The target is a DUF1508 domain-containing protein from Neisseriaceae.

Target sequence: MSGKFEISASSNGKFLFNLKARNGQVILTSQLFDSLHHAVEAAQALQQDNKLADRIHRKVSTAGEPYFSIHGDGDKVIARSQMYSSNTAMEKGIDSVLEHAPQALLVDTTAE

Starting nanobody, numbered sequentially along the chain: EVQLVESGGGLVQAGGSLRLSCVASGIGSNVNFMAWYRQPPGNERDWVATILSSIPVYADSVKGRFTVSRDNAKNTLYLQMNSLEPEDTATYYCWDLRRNIWGQGTLVTVSS

This is the structural model for those sequences.
């Protein structure tokens, strides 16, 4: 079973994607996009990027928690991870993104 | 329930063309939010293209060669594949983004 790029609508009429691992854990959450098309395009760009690892930036929150973000053109943040309890856990999360993104299925949950 | 059936695959020489079809059937079926994936022999499934209502998005490896379209009256999604290369050899699947269902697949073999 592959992971999923799950597209959702936000309450303010914008769109985002979550990359979910095979077990359903959310491992990336995107920025908000103004259209469904842009959210899908961004997810598919991550999926086909053969240098995705080069776009990962390791960070520390103001509370001291490790996390990472994915940067696009112009060093713009496209998506970011959850906060992790340790650098080791964060590195496993990075590995999970690199494993799941290329094979993930696109799922549109914006309509019932 | 909704079912998807692909057809149109076959053996073709490099440089040739094929048109694949994916017919949706069942009460409430449509082809509005669809994708094509392919699985090369012995490899993992790769994303090919996605169409959201009328807006297509393509993988870089197929841009300019493949075109997604649909005929809503026939509940059919199409993949027009031109300038085929041996690397395009794969089983092609249609995927419904909202119903999370696959077709059975249609084999395309491109010989050099």
């Amino acid at each position: 079973m592959s992971g999923k790029f799950e597209i959702s609508a936000s309450s303010n009429g914008k769109f985002l994607f979550n990359l979910k691992a095979r077990n359903g854990q959310v491992i990336l959450t995107s920025q908000l996009f103004d259209s469904l098309h842009h959210a899908v395009e961004a997810a598919q760009a991550l999926q086909q990027d053969n240098k995705l690892a080069d776009r990962i930036h390791r960070k520390v929150s103001t509370a001291g928690e490790p996390y990472f973000s994915i940067h696009g053109d112009g060093d713009k943040v496209i998506a970011r991870s959850q906060m992790y309890s340790s650098n080791t856990a964060m590195e496993k999360g990075i590995d999970s993104v690199l494993e799941h993104a290329p094979q993930a299925l696109l799922v549109d949950t914006t309509a019932e | 329930e909704v079912q998807l059936v692909e057809s149109g695959g076959g053996l073709v020489q490099a440089g040739g063309s094929l048109r694949l079809s994916c017919v949706a059937s069942g009460i409430g079926s449509n082809v509005n939010f669809m994708a094509w994936y392919r699985q090369p022999p012995g490899n993992e499934r790769d994303w090919v293209a996605t169409i959201l209502s009328s807006i297509p998005v393509y993988a870089d490896s197929v841009k300019g060669r493949f075109t997604v379209s649909r005929d809503n009256a026939k509940n059919t999604l199409y993949l027009q594949m031109n300038s085929l290369e041996p690397e395009d050899t794969a089983t092609y699947y249609c995927w419904d983004l909202r119903r999370n269902i696959w077709g059975q697949g249609t084999l395309v073999t491109v010989s050099s």

Every structure and change in binding here comes from computation, not measurement.

## Candidate 1

Does L to F at position 97, with R to F at position 98, weaken or strengthen binding? It is predicted to weaken it greatly. In the baseline's CDR3 loop, L97 lies against target L106 and D108, making a backbone-to-backbone hydrogen bond with the latter. Binder R98 forms a salt bridge with target D108 and a hydrogen bond with T110, neither of which a phenyl ring can supply. The candidate has no reliable pose, so its contacts are unknown.

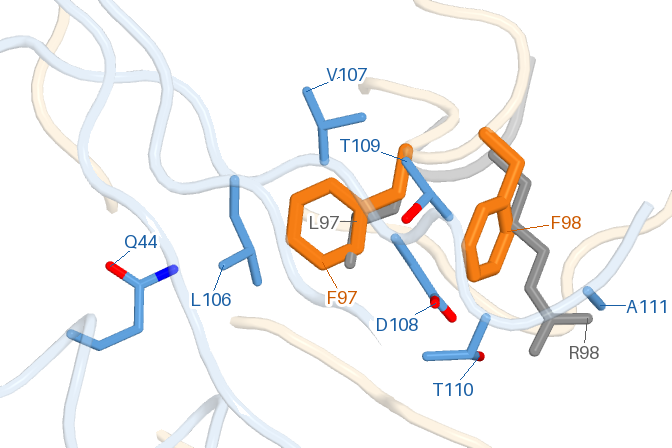
L to F at position 97 and R to F at position 98 on the baseline pose near target L106, D108 and T110, with old side chains gray, new ones orange and target residues blue. Each close-up shows one of several predicted models, with close polar atoms joined by dashes; the text counts only contacts that most of the models share.

## Candidate 2

Is I to R at position 55, with L to Y at position 97, an upgrade? No, a steep predicted downgrade. Binder I55, in CDR2, touches target H37, while L97 meets the target's strand. Two aliphatic side chains become larger and more polar, and either could explain why no convincing complex emerges.

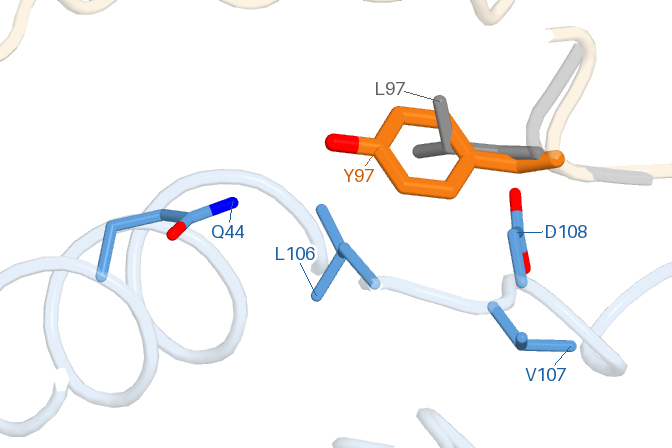
L to Y at position 97 on the baseline pose, near target L106 and D108.

## Candidate 3

Is I to Y at position 55 harmful or helpful? Helpful, according to the prediction. Tyrosine keeps the contact with H37 on the target's helix and also reaches E41, packing against it and forming a hydrogen bond. Its length and hydroxyl group probably account for the gain. Y55 joins the baseline.

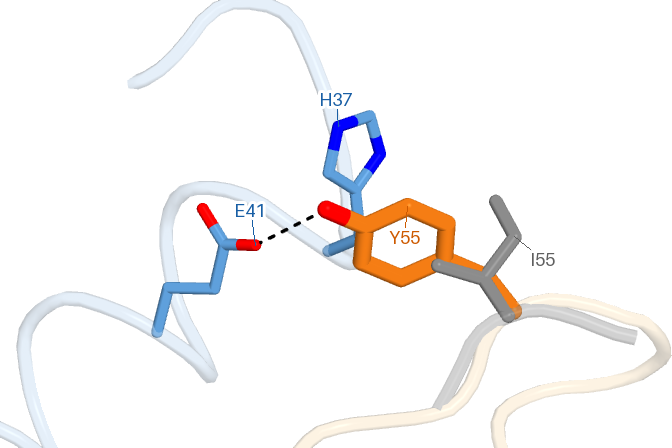
I to Y at position 55, beside target H37 and E41.

## Candidate 4

Does L to F at position 97 alone weaken or strengthen the association? It weakens the computed association sharply, leaving no dependable pose. Phenylalanine is still hydrophobic, so the likely trouble is shape: a broad ring may crowd the spot where the binder's backbone pairs with target D108.

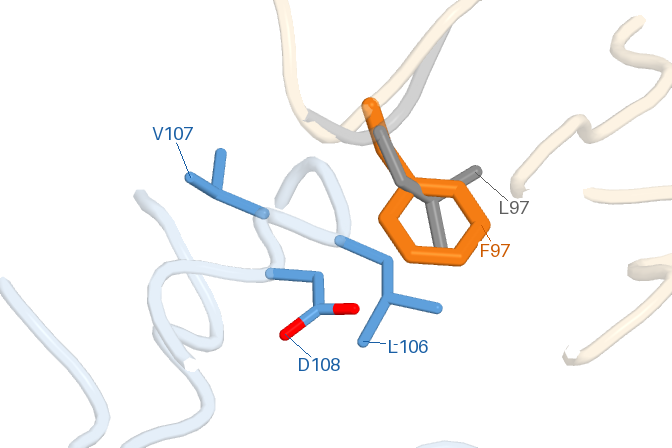
L to F at position 97 on the baseline pose, near target L106 and D108.

## Candidate 5

Is L to I at position 52, with P to L at position 56, an upgrade? Yes, a predicted upgrade, and both enter the baseline. In CDR2, I52 retains target L36 and V40 but loses H37, and neither residue at position 56 steadily touches the target. Binder Y55 also loses its packing and hydrogen bond with target E41, and binder L97 its packing against target D108. The contacts do not explain the gain, though replacing proline might relax the loop.

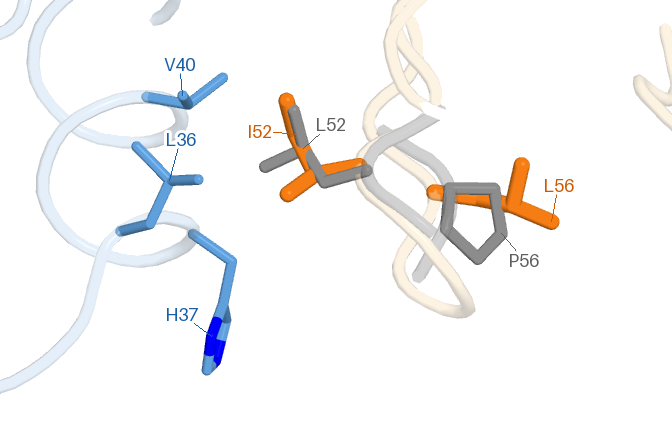
L to I at position 52 and P to L at position 56, with target L36, H37 and V40.

## Candidate 6

Is I to L at position 52, with Y to R at position 55, harmful or helpful? Very harmful in the model, which cannot place the binder with confidence. One substitution undoes part of the previous step, beside target L36 and V40. The other swaps the ring against target H37 for a flexible, charged chain. Their effects cannot be separated.

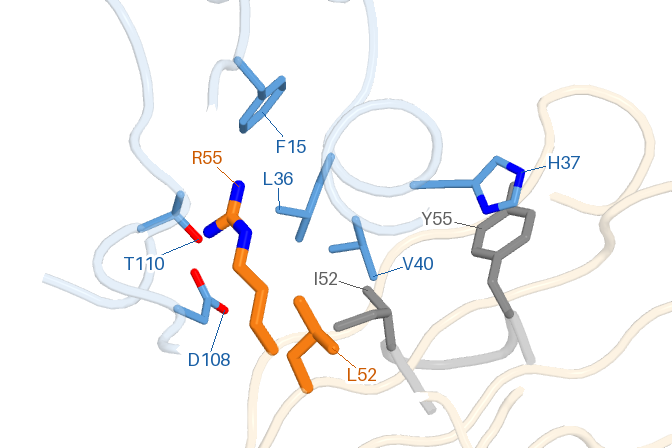
I to L at position 52 and Y to R at position 55, near target L36, H37 and V40.

## Candidate 7

Does N to A at position 32, with V to F at position 57, weaken or strengthen binding? It strengthens predicted binding, and the baseline takes both. In CDR2, V57 reaches only target E41, whereas F57 spreads across H37, V40 and E41. Position 32, in CDR1, has no steady contact before or after, and binder N100 loses its packing against target V107. Wider coverage of the helix is a plausible cause, although neither substitution is tested alone.

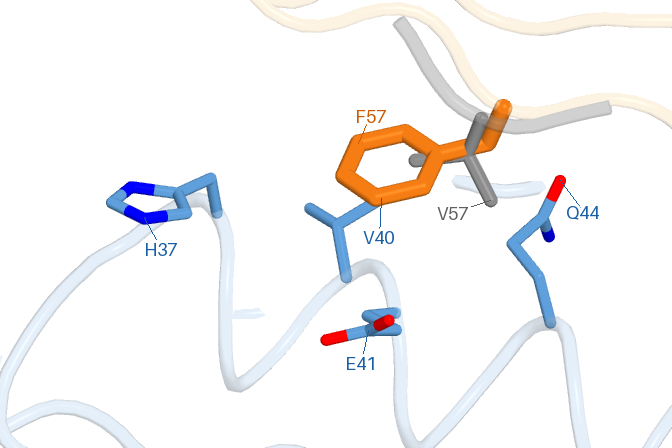
V to F at position 57, beside target H37, V40 and E41.

## Candidate 8

Is F to V at position 57, with L to H at position 97, an upgrade? No, a major computed downgrade, with an uncertain pose. Valine removes the ring covering the target's helix. Histidine puts a polar ring where the current baseline's leucine fits against target L106 and D108. Both may contribute.

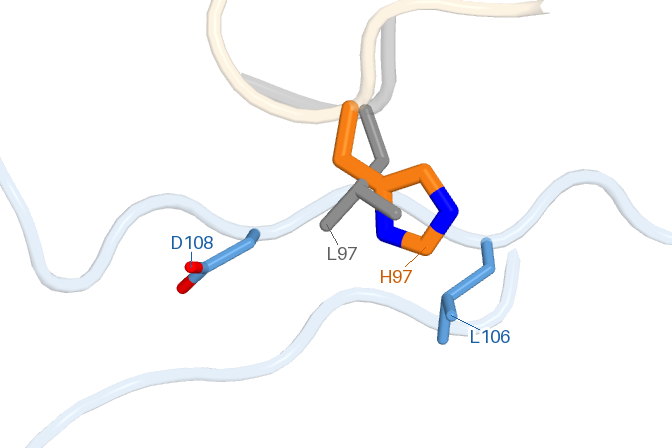
L to H at position 97 on the baseline pose, near target L106 and D108.

## Candidate 9

Is F to Y at position 57, with R to Y at position 98, harmful or helpful? It is predicted to be very harmful. Binder Y57 adds a hydroxyl that may be awkward to bury against the helix, and Y98 lacks the charge for a salt bridge with target D108. No trustworthy structure is available to show which matters more.

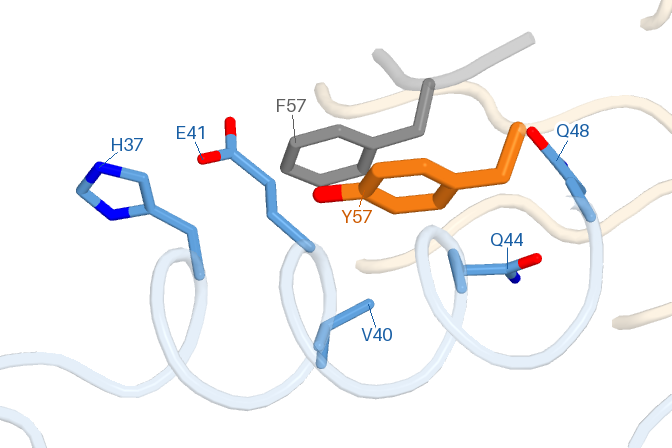
F to Y at position 57, near target H37, V40 and E41.

## Candidate 10

Does Y to F at position 58, with N to V at position 100, weaken or strengthen the association? It does neither in the prediction, so the baseline stands. Either ring at binder position 58 only grazes target Q48. In CDR3, V100 rests against target V107, which N100 merely brushes, but this added hydrophobic contact brings no evident net benefit.

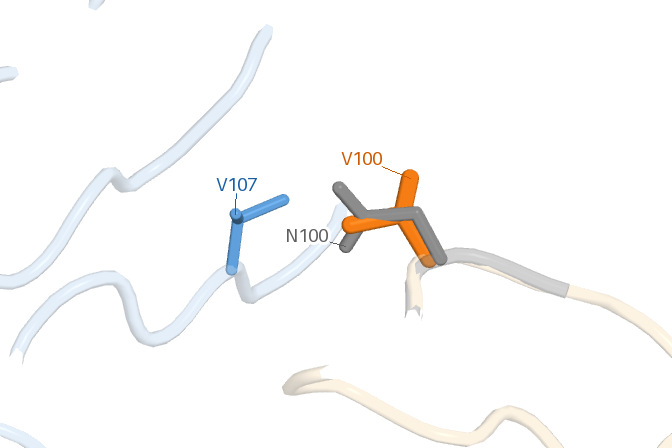
N to V at position 100, beside target V107.

## Candidate 11

Is F to L at position 33 an upgrade? No, a large predicted downgrade, with no settled pose. In the baseline, F33 of CDR1 only skims target L36 and D108, too little to explain the loss. Its ring may instead support the neighboring binder loops.

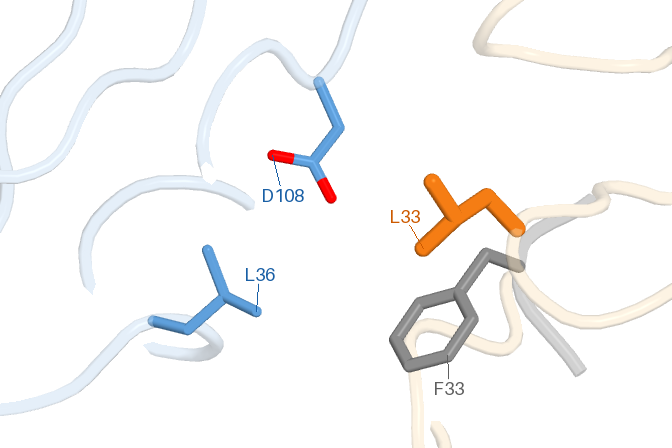
F to L at position 33, near target L36 and D108.

## Candidate 12

Is Y to N at position 55 harmful or helpful? Severely harmful to modelled binding. Binder Y55 leans on target H37, and with asparagine the binder's placement becomes doubtful. Asparagine can form hydrogen bonds but is short and polar, suggesting that this position needs packing surface.

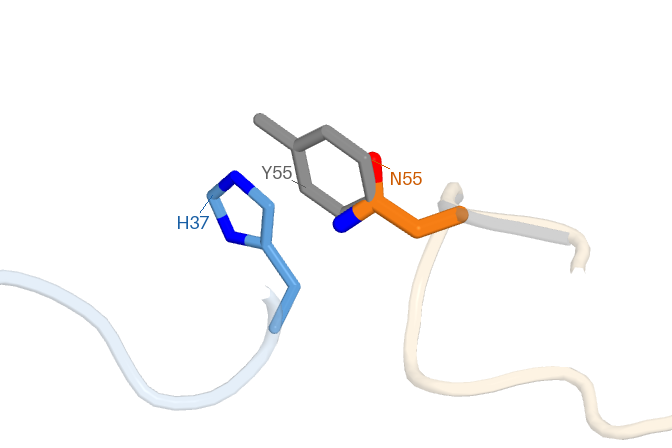
Y to N at position 55 on the baseline pose, beside target H37.

## Candidate 13

Does T to V at position 50, with Y to I at position 55, weaken or strengthen binding? It weakens expected binding greatly, and no clear pose results. Valine resembles threonine in shape but lacks the hydroxyl that presumably makes binder T50's hydrogen bond to target Q44. Isoleucine has already fared worse than tyrosine beside target H37, so the cost of losing that bond remains uncertain.

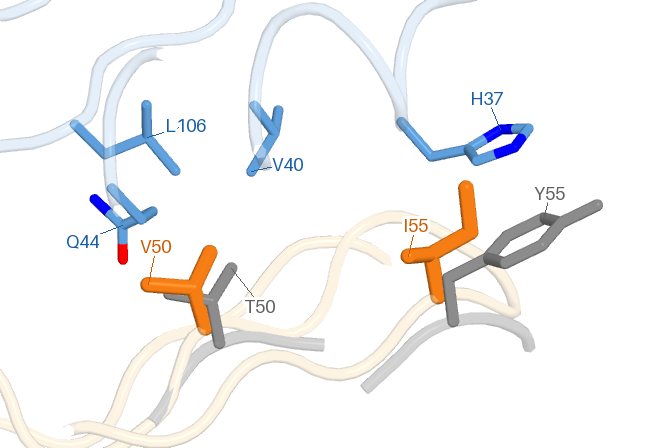
T to V at position 50 and Y to I at position 55 on the baseline pose, near target H37 and Q44.

## Candidate 14

Is A to Y at position 59, with L to Y at position 97, an upgrade? No, a heavy downgrade in the calculation, which finds no firm arrangement. Binder A59 has only glancing contact with target Q48, whereas binder L97 sits closely on the target's strand. Candidate 4 makes the ring at 97 the likelier cause, without clearing position 59.

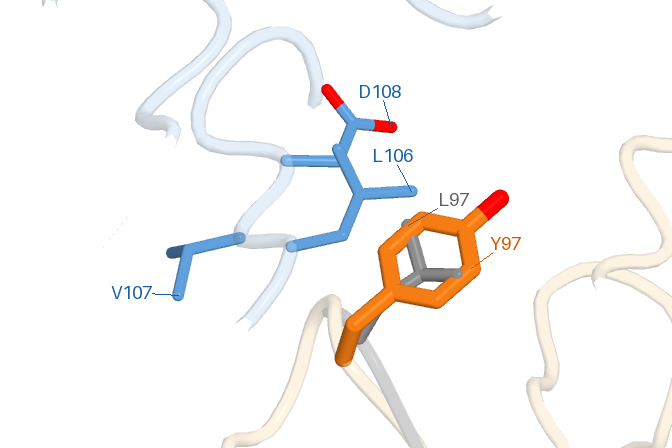
L to Y at position 97 on the baseline pose, near target L106, V107 and D108.

## Candidate 15

Is F to W at position 33, with L to Y at position 97, harmful or helpful? Very harmful, the prediction suggests. Both substitutions enlarge binder side chains near target D108. They may crowd the backbone pairing there, though the pose is too uncertain to confirm it.

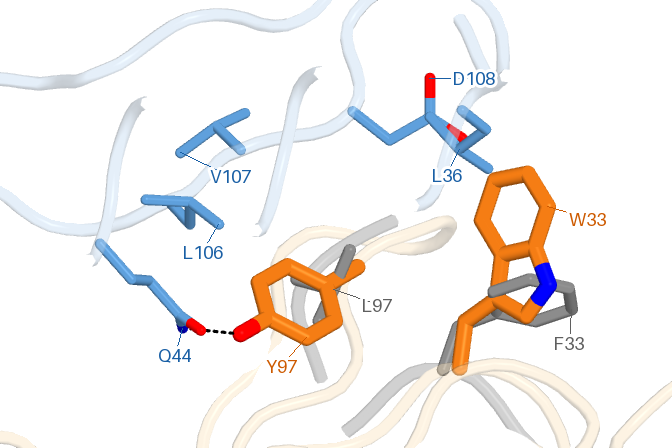
F to W at position 33 and L to Y at position 97, near target L36, L106 and D108.

## Candidate 16

Does F to M at position 33, with R to G at position 98, weaken or strengthen the association? It weakens the modelled association drastically, leaving the complex unresolved. Glycine removes the side chain that pairs with target D108 and touches A111, and may loosen CDR3. Methionine, like leucine before it, takes away the binder's ring at 33.

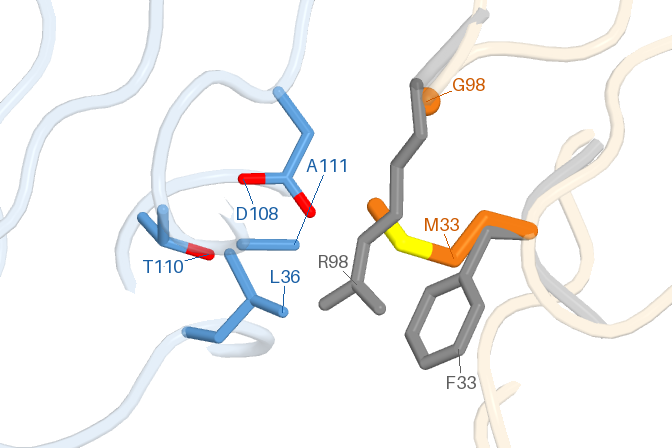
F to M at position 33 and R to G at position 98 on the baseline pose, near target L36, D108 and A111.

## Candidate 17

Is Y to R at position 55, with R to N at position 98, an upgrade? No, a severe predicted downgrade, without a credible pose. The binder keeps its net charge but loses both the ring against target H37 and the positive partner for target D108. Where the charge sits probably matters more than its total.

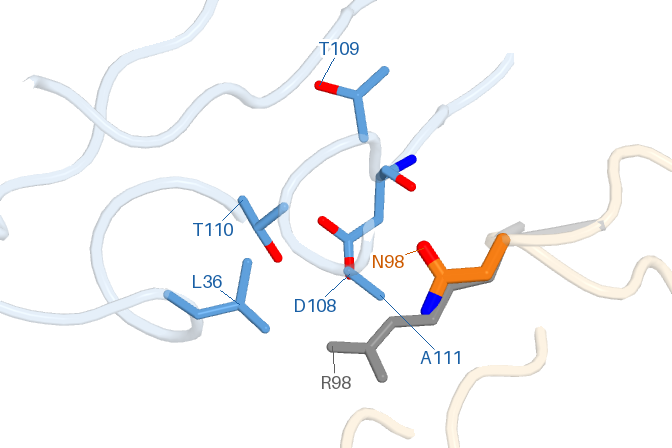
R to N at position 98 on the baseline pose, near target D108 and A111.

## Candidate 18

Is I to Y at position 52, with F to R at position 57, harmful or helpful? Highly harmful to computed binding. Binder Y52 keeps target L36 but trades V40 for H37. Binder R57 keeps target E41, without a salt bridge, and gains A45 while losing H37 and V40. Framework W47 also picks up target Q48. Neither substituted residue now covers hydrophobic target V40, which may outweigh the new contacts.

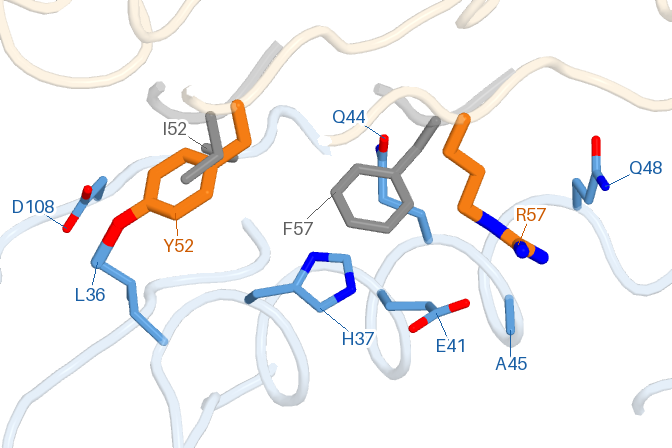
I to Y at position 52 and F to R at position 57, near target L36, H37, E41 and A45.

## Candidate 19

Does F to W at position 33, with W to F at position 95, weaken or strengthen binding? It is expected to weaken it greatly. In CDR3, W95 lies against target L105 and hydrogen-bonds to the backbone of L106. Phenylalanine has no ring NH to donate, and tryptophan at 33 may be too bulky. Without a reliable pose, both explanations stay open.

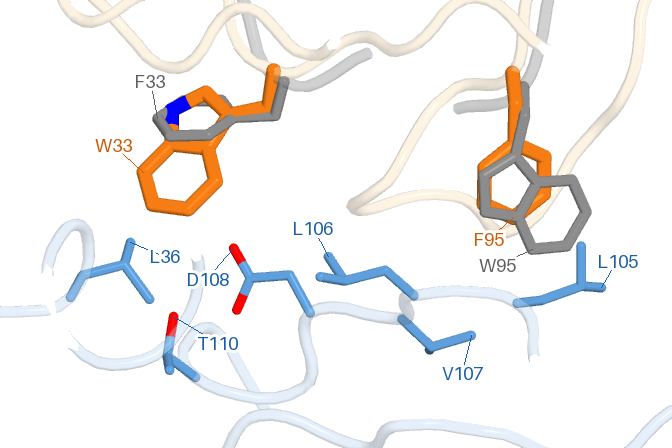
F to W at position 33 and W to F at position 95, near target L36, L105 and L106.

## What the predictions favor

The best design is candidate 7, with far better predicted binding than the start. It carries N to A at position 32, L to I at 52, I to Y at 55, P to L at 56 and V to F at 57.

Final sequence: EVQLVESGGGLVQAGGSLRLSCVASGIGSNVAFMAWYRQPPGNERDWVATIISSYLFYADSVKGRFTVSRDNAKNTLYLQMNSLEPEDTATYYCWDLRRNIWGQGTLVTVSS

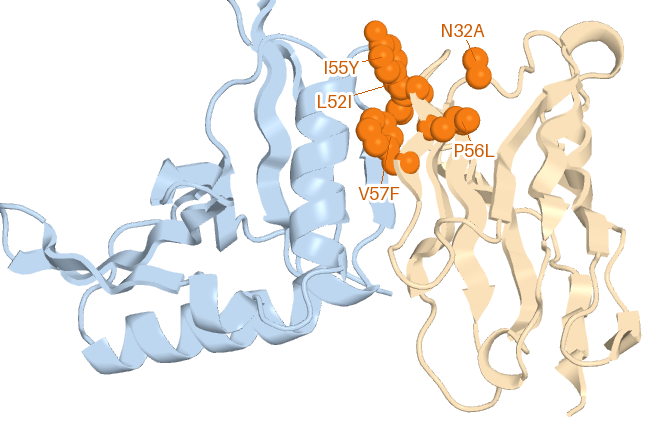
The final complex, with the target pale blue, the binder pale orange and the substituted side chains as orange spheres.

Along the target's helix, the predictions favor hydrophobic and aromatic CDR2 side chains: I52, Y55 and F57 together cover target L36, H37, V40 and E41. Binder T50 and W47 meet target Q44, and binder D60 makes a backbone hydrogen bond to target Q48.

Along the target's strand, they favor keeping binder Y37, W95 and W102 around target L105, with the first two hydrogen-bonding to the target's L106 backbone and binder E44 touching nearby target Q103. They also favor leucine at binder position 97, where the backbones pair, positively charged arginine at 98 opposite target D108, and phenylalanine at 33.

The clearest things to avoid in the binder, each tested alone, are phenylalanine at 97, leucine at 33 and asparagine at 55. Paired substitutions warn more tentatively against other rings at 97, arginine at 55, losing the charge at 98, removing the hydrogen-bonding groups at 50 or 95, and uncovering target V40.